# Fitting an antibody to a YlxR domain-containing protein

The target was a YlxR domain-containing protein: MRTCVGCRVRAADSELLRVVLVGGDVVPDPRRRMPGRGAWLHPDERCLAKAEKRRAFPRALRAGGAVGVDALRAVLAGGADTGGGIGAGSSRAVEGNRKQVDPS

The starting binder was an antibody Fv: VH: QVQLVQSGAEVKKPGASVKVSCKGSGYTFTNSWMHWVRQAPGQRLEWIGEILVINGDARYNQKFKGRVTLTVDISASTAYMELSSLRSEDTAVYYCAREDLIEPDMDIWGQGTLVTVSS VL: DVVMTQSPLSLPVTPGEPASISCRSSQSLVNKDGITFLNWYLQKPGQSPQLLIYGASKRASGVPDRFSGSGSGTDFTLKISRVEAEDVGVYYCMQELQLPYTFGQGTKVEIK

Computed backbone of the complex, before any changes:
Amino acid sequence: MRTCVGCRVRAADSELLRVVLVGGDVVPDPRRRMPGRGAWLHPDERCLAKAEKRRAFPRALRAGGAVGVDALRAVLAGGADTGGGIGAGSSRAVEGNRKQVDPS
Amino acid sequence: QVQLVQSGAEVKKPGASVKVSCKGSGYTFTNSWMHWVRQAPGQRLEWIGEILVINGDARYNQKFKGRVTLTVDISASTAYMELSSLRSEDTAVYYCAREDLIEPDMDIWGQGTLVTVSS
Amino acid sequence: DVVMTQSPLSLPVTPGEPASISCRSSQSLVNKDGITFLNWYLQKPGQSPQLLIYGASKRASGVPDRFSGSGSGTDFTLKISRVEAEDVGVYYCMQELQLPYTFGQGTKVEIK
Repeated sequence: MRTCVGCRVRAADSELLRVVLVGGDVVPDPRRRMPGRGAWLHPDERCLAKAEKRRAFPRALRAGGAVGVDALRAVLAGGADTGGGIGAGSSRAVEGNRKQVDPS
Repeated sequence: QVQLVQSGAEVKKPGASVKVSCKGSGYTFTNSWMHWVRQAPGQRLEWIGEILVINGDARYNQKFKGRVTLTVDISASTAYMELSSLRSEDTAVYYCAREDLIEPDMDIWGQGTLVTVSS
Repeated sequence: DVVMTQSPLSLPVTPGEPASISCRSSQSLVNKDGITFLNWYLQKPGQSPQLLIYGASKRASGVPDRFSGSGSGTDFTLKISRVEAEDVGVYYCMQELQLPYTFGQGTKVEIK
């Protein structure tokens, strides 16, 4: 179980998208492969908007300042190019996670 | 019709540098990582590094530390790999490969660029 | 670096017969969440690699169901239930758990 940083509702790991900070931008980590601290978000625009309003990402990801969310917003609005959306239509997007030298 | 088109073959002398380009089309270029992988004649594939397209943050195989630089030009939908201080053992086919942020894995590869390093 | 070891390195096959390729890693490829980071690629003669299998057992889009992957931890297998002429080429396993990502030596599958 994890808590969505947008709506603050607890949900199963399989229902949430892990996101991480890479070079100042919040990016999806659907296979949980990226190192570093992560945050968890329902893969929809409403929870993204709530997280932005609450300034949840800098705090949850231990950022030193403002963070970029443009890539995350784009994929939540339109999903991946071809092959499926985020969430119910694509188990790969919510199932996959890999760790590369994860310090956690 | 997602595709990656790489620049043409290069012949270089030892000590020179080479810069290979990889132009993406048919997808949202900034919603991806770009990987670089090489294959020397008769040898296995070797991962060189990756770059997050939206912001240029790159990670490298330590084998190439100090000799490789990955960059992107978002406006041109093009990624670049520059390898310096070339040696004969750098003779290889160099590939770019896309990884989508949502459907991760190197699923779309460029056609490859042969770089030959000879005296 | 995680070392990936394939066997056999050369696999002559008769069309219509099954084929099996083994891949072993020097470290477990399963992360703390139970996710496996082992992929299989096929490089057909004169072509770029193409993804066949990800997560040890999941077929990439467009890959025929005669290809299947299995395995756990450090020991993985790719099977082709009925080899076709278009399946010739070099098969690579690859780990994507730890940097640098590493590939096996390749298994050359060819028609005998």

The target's site combined strand residues Val22, Asp25, Val27 and Pro28, a loop carrying Arg31, Arg32 and Arg33, and a helix bearing Asp70, Ala71 and Val75, followed by a glycine-rich loop. All structures and outcomes here were computed, and only experiments could confirm them.

Antibody residues carry H: (heavy) or L: (light) and are numbered sequentially along each chain. Unprefixed residues are the target's. Each variant was compared with its parent, the best design up to that point.

## The light and heavy chain loops

Mutating L:leucine 99 to tyrosine greatly loosened the antibody's predicted grip. The leucine, in CDR-L3, had only grazed Val101, yet the tyrosine variant could not be placed reliably on the target. So marginal a contact did not explain the loss, and the parent was kept.

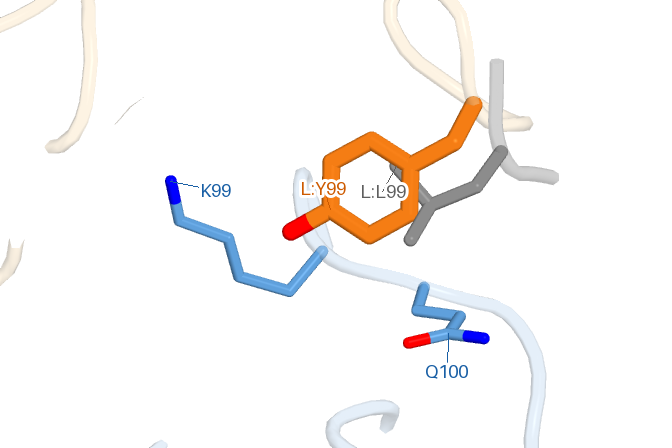
L:leucine 99 to tyrosine near target Lys99 and Gln100, with the old side chain gray, the new one orange and target residues blue. In every panel, a dashed line is a polar contact in that particular model; only those that persist from model to model count as bonds in the text.

With H:glutamate 103 to asparagine and L:phenylalanine 37 to tyrosine, predicted affinity sank far below the parent's. The glutamate, in CDR-H3, had rested against Arg92, and the phenylalanine, in CDR-L1, against Arg33, Asn97 and Arg98. No dependable binding arrangement emerged, and neither mutation could be blamed alone.

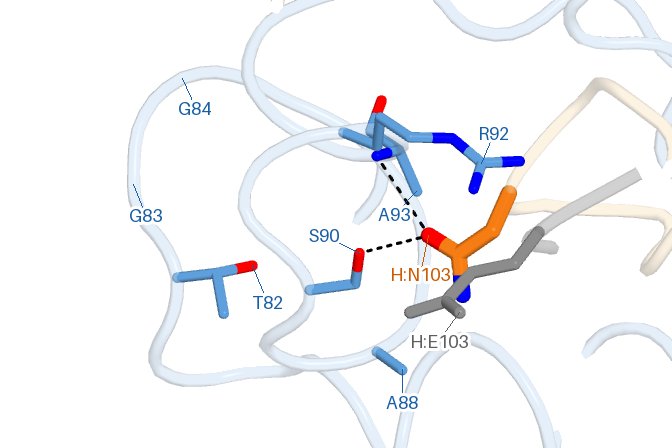
H:glutamate 103 to asparagine, with target Thr82, Ser90 and Arg92.

Changing H:tyrosine 27 to glutamate and H:asparagine 55 to aspartate appeared to compromise modelled binding severely. H:Tyr27 had no lasting target contact, but H:Asn55, in CDR-H2, had hydrogen-bonded to Asp25 and the backbone of Val22 and Gly23. Aspartate lacks asparagine's hydrogen-bond donor and might repel Asp25, although the variant's placement was too uncertain to show this.

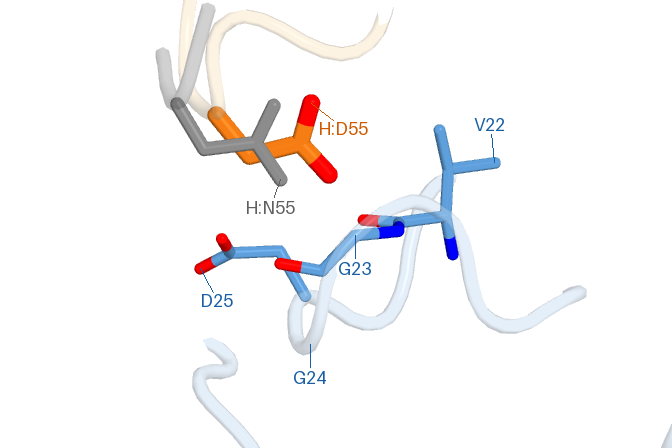
H:asparagine 55 to aspartate, laid onto the parent's pose beside target Val22, Gly23 and Asp25.

## The strand and helix face

Once the binder acquired H:isoleucine 54 to phenylalanine and H:isoleucine 102 to leucine, the complex was predicted to be much more stable. H:Ile54 had touched Asp25, while the larger ring also reached Asp70 and Ala71 in a shifted pose. H:Leu102 kept the contacts with Pro28 and Val75 but gave up Ile86. Bridging strand and helix plausibly helped, though the credit belonged to the pair, and both were carried forward.

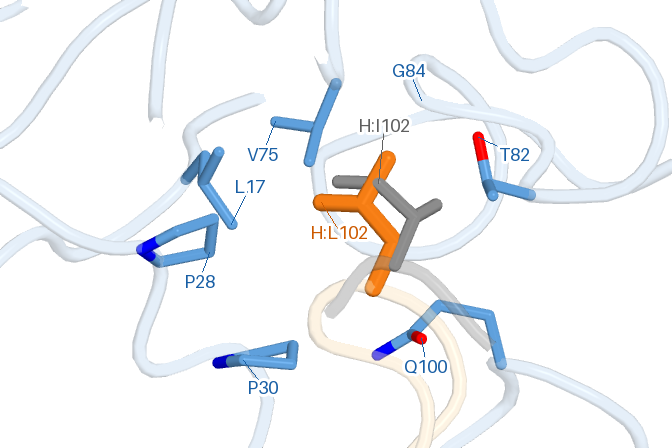
H:isoleucine 102 to leucine, with target Pro28, Pro30 and Val75.

For L:tyrosine 54 to phenylalanine, computed binding held about steady. This framework tyrosine had brushed Lys99 and Val101, and phenylalanine made no persistent contact as the pose moved. The hydroxyl seemed to matter little, and the parent stayed.

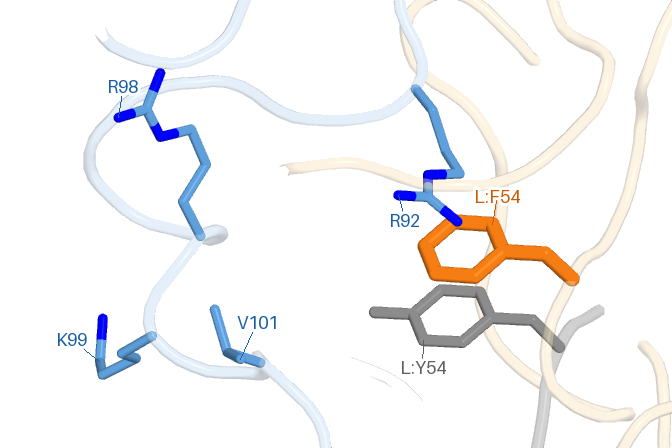
L:tyrosine 54 to phenylalanine, with target Arg92, Lys99 and Val101.

The computed verdict on H:aspartate 57 to glycine with L:lysine 58 to leucine was strongly destabilizing. Glycine lost the aspartate's contacts with Val22 and Gly23, while neither residue at L:58 engaged the target steadily. The binder also shifted, separating L:Asn31 and L:Ile35 from Arg32. Removing a side chain may have left CDR-H2 less well supported.

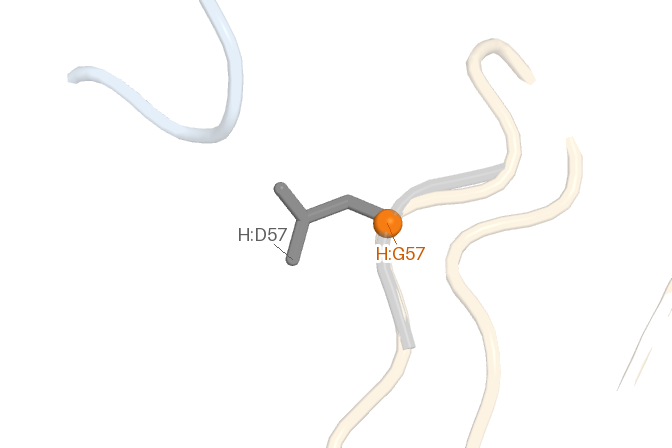
H:aspartate 57 to glycine, with the old binder laid onto the new pose and no target residue close enough to draw.

Introducing H:phenylalanine 54 to leucine and H:glutamate 103 to histidine sharply weakened the predicted grip. The ring had spanned Asp25, Asp70 and Ala71, and the glutamate had lain against Thr82. Leucine may have been too small to bridge that surface, but with paired mutations and no trustworthy pose, the cause remained open.

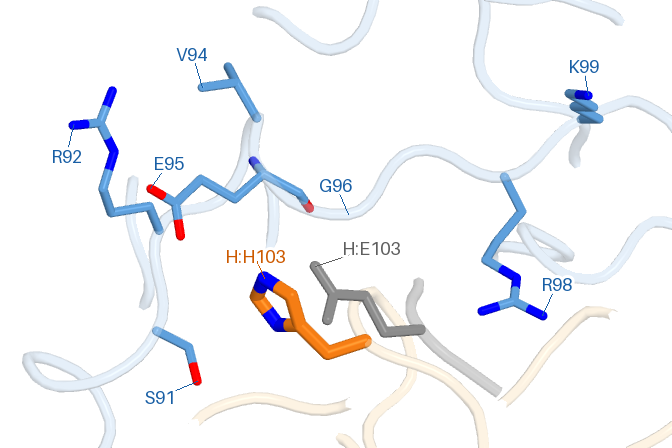
H:glutamate 103 to histidine, with target Arg92, Val94 and Glu95.

The variant combining H:aspartate 57 to glycine and H:leucine 101 to arginine fell far below the parent in expected affinity. H:Asp57 had met Val22 and Gly23, and H:Leu101 had covered Pro28 and Val75. A charge would probably suit that nonpolar patch poorly, though the glycine could also have contributed, and the variant's position was unresolved.

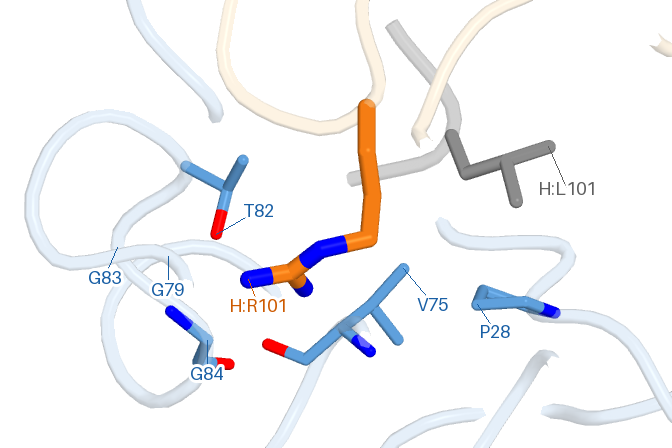
H:leucine 101 to arginine, laid onto the parent's pose near target Pro28, Val75 and Gly79.

## Around the arginine loop

In the calculations, H:aspartate 105 to isoleucine appeared to boost binding. This CDR-H3 aspartate had formed a salt bridge with Arg31, which isoleucine only skimmed, and L:Ile35 lost contact with Arg32 as the pose adjusted. The contacts did not explain the gain, although a salt bridge does not always repay the cost of stripping water from its charges. This variant became the parent.

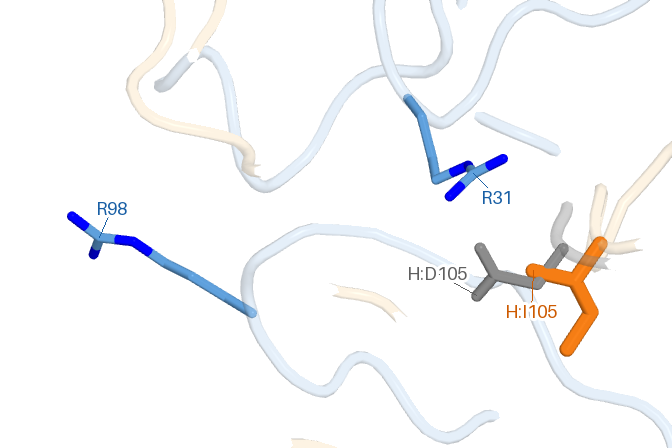
H:aspartate 105 to isoleucine, with target Arg31 and Arg98.

With H:glutamate 103 to aspartate and L:aspartate 33 to threonine, the complex was expected to be less stable. H:103 traded faint contacts with Ala80 and Thr82 for a salt bridge to Arg92. L:Thr33 stayed against Arg32 and removed a negative charge near Asp13. Both changes looked helpful locally, so these contacts did not account for the decline, which came with a shifted pose.

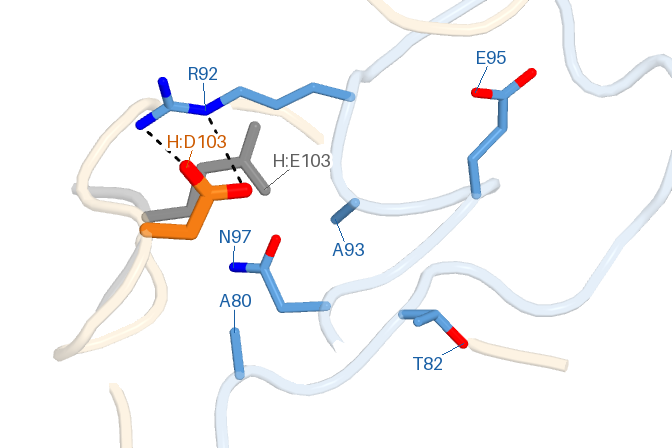
H:glutamate 103 to aspartate, with target Ala80, Thr82 and Arg92.

For H:proline 104 to asparagine with L:isoleucine 35 to leucine, predicted binding deteriorated badly. Asparagine kept proline's contacts with Pro30 and Arg31 and added a hydrogen bond to the Arg31 backbone, while L:35 moved from Arg31 to Arg32. H:Ile105 gained contact with Arg31, but H:Arg98 left Asp81, and hydrogen bonds from L:Asn31 to Arg31 and L:Glu96 to Arg33 disappeared. Proline's rigidity may have helped organize this region.

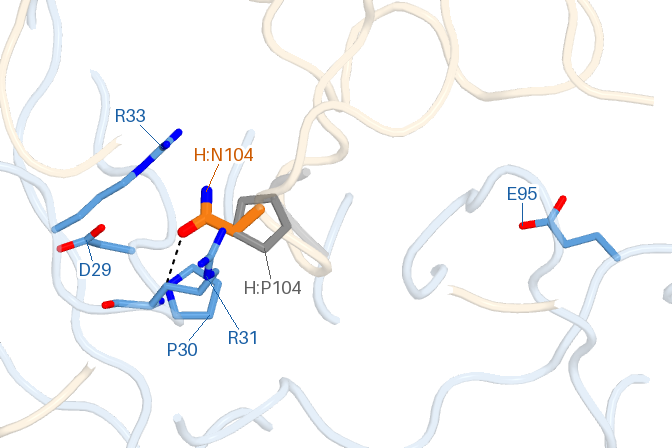
H:proline 104 to asparagine, with target Pro30, Arg31 and Arg33.

The pairing of H:aspartate 57 to threonine and L:glutamate 96 to aspartate was computed to be stabilizing. Threonine stayed against Val22 but let go of Gly23, and H:Asn55 lost its packing against Asp25. The shorter L:Asp96 no longer lay against Arg31, yet preserved the salt bridges to Arg31 and Arg33 and the backbone hydrogen bond to Arg33. No new contact explained the gain, and both mutations were carried forward.

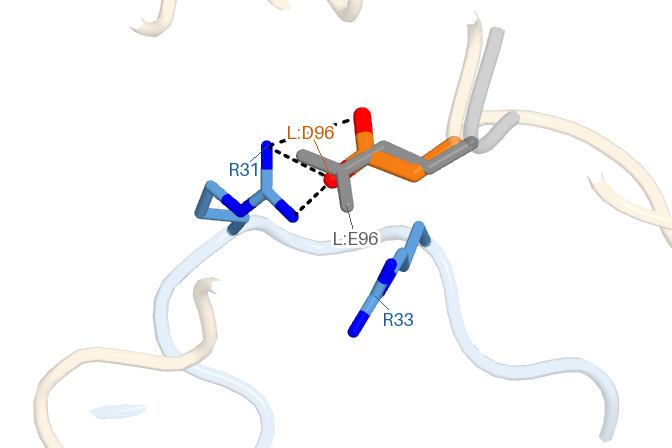
L:glutamate 96 to aspartate, with target Arg31 and Arg33.

## CDR-H3 and the surrounding loops

Putting H:leucine 102 to aspartate into the new parent greatly loosened its modelled grip. Leucine had nestled among Pro28, Val75, Gly79 and Ala80, whereas aspartate scarcely reached Val75 and Gly79. The pose changed, pulling H:Asn31 from Val75 and H:Arg98 from Asp81. This single mutation suggested that the patch needed a nonpolar partner.

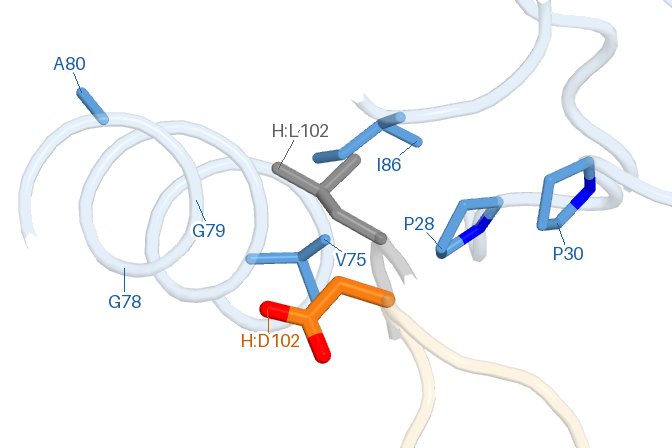
H:leucine 102 to aspartate, with target Pro28, Val75, Gly79 and Ala80.

After H:phenylalanine 54 to isoleucine and L:phenylalanine 37 to tyrosine, predicted affinity dropped far below the parent's. Isoleucine retained Asp25 and Ala71 but missed Asp70. Tyrosine stayed against Arg31 and Arg33 and hydrogen-bonded to the Arg31 backbone, while L:Asn31 lost its bonds to the Arg31 and Arg32 backbone and L:Asp33 left Arg32. The hydroxyl may have displaced its neighbors, though its effect could not be separated from losing the H:54 ring.

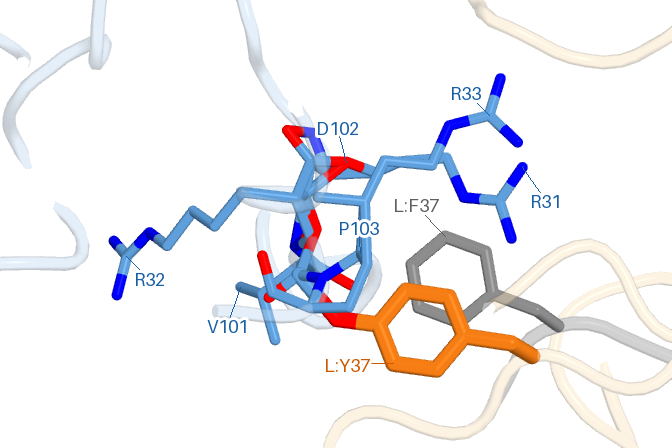
L:phenylalanine 37 to tyrosine, with target Arg31, Arg32 and Arg33.

As modelled, H:glutamate 99 to tryptophan appeared to compromise binding. Tryptophan leaned against Arg33 in place of the glutamate's salt bridge. In the altered pose, L:Asp96 also lost its bridge to Arg33, and L:Asn31 its bond to Arg31. An aromatic surface seemed a poor substitute for charge pairing here.

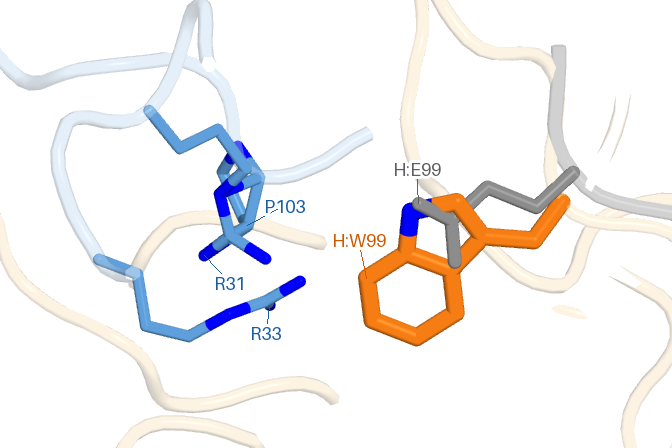
H:glutamate 99 to tryptophan, with target Arg31, Arg33 and Pro103.

## The turn at Gly23

When the binder took on H:asparagine 55 to threonine, the complex was predicted to be far less stable. Threonine touched Asp25 but made none of asparagine's hydrogen bonds to Val22, Gly23 and Asp25. H:Trp33 also lost Val22, and H:Phe54 lost Asp25. The amide's reach and hydrogen bonding probably anchored this part of the interface.

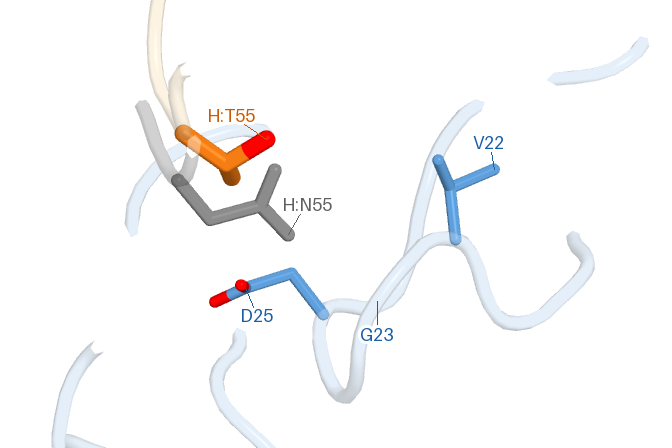
H:asparagine 55 to threonine, with target Val22, Gly23 and Asp25.

The prediction for H:asparagine 55 to aspartate with L:tyrosine 54 to glycine was strongly destabilizing. Aspartate lost the same hydrogen bonds and set a negative charge beside Asp25 in a shifted pose. Neither residue at L:54 held a target contact, making H:55 the likelier cause, although a framework glycine could have acted indirectly.

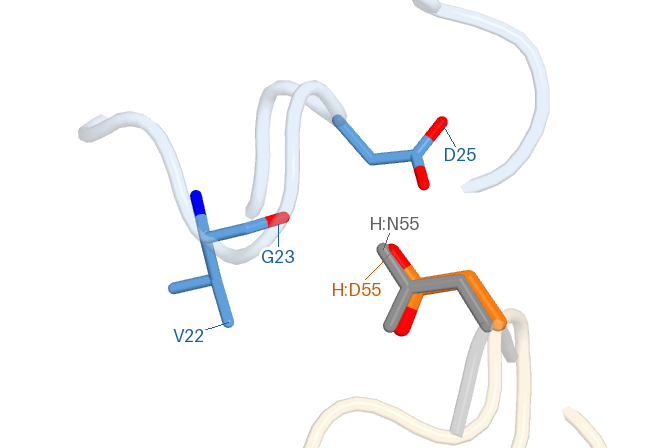
H:asparagine 55 to aspartate, with target Val22, Gly23 and Asp25.

## The whole interface

The best design carried H:Phe54, H:Thr57, H:Leu102, H:Ile105 and L:Asp96, and was predicted to bind far better than the start.

Its sequence was: VH: QVQLVQSGAEVKKPGASVKVSCKGSGYTFTNSWMHWVRQAPGQRLEWIGEILVFNGTARYNQKFKGRVTLTVDISASTAYMELSSLRSEDTAVYYCAREDLLEPIMDIWGQGTLVTVSS VL: DVVMTQSPLSLPVTPGEPASISCRSSQSLVNKDGITFLNWYLQKPGQSPQLLIYGASKRASGVPDRFSGSGSGTDFTLKISRVEAEDVGVYYCMQDLQLPYTFGQGTKVEIK

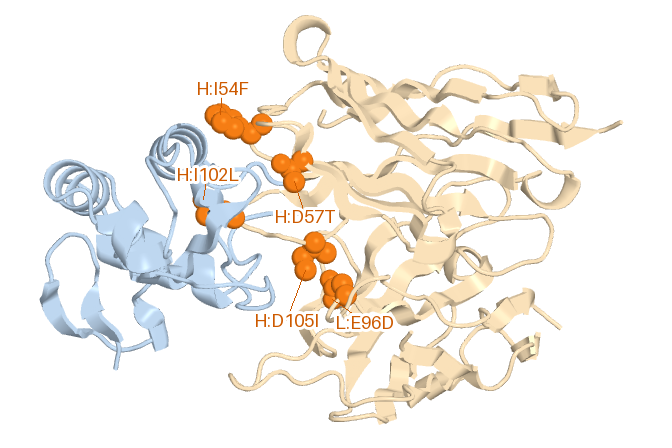
The final complex, with the target pale blue, the binder pale orange and side chains that differ from the start as orange spheres.

The predictions favored nonpolar cover for Pro28 and Val75, supplied by leucines at H:101 and H:102, and a neutral hydrogen-bonding amide at H:55 facing the Gly23 turn. They also favored acids at H:99 and L:96 for the arginine loop, but isoleucine over another acid at H:105. Evidence from paired mutations, and so less certain, supported an aromatic ring at H:54 reaching the helix, threonine at H:57, proline at H:104, phenylalanine at L:37 and the shorter acid at L:96.

The changes to avoid, by the same predictions, were putting charge on the Pro28 and Val75 patch, replacing the H:55 amide, and trading the H:99 acid for bulk. Glycine at H:57 was also suspect, and an added hydrogen bond to Arg31 did not pay when established contacts nearby were lost.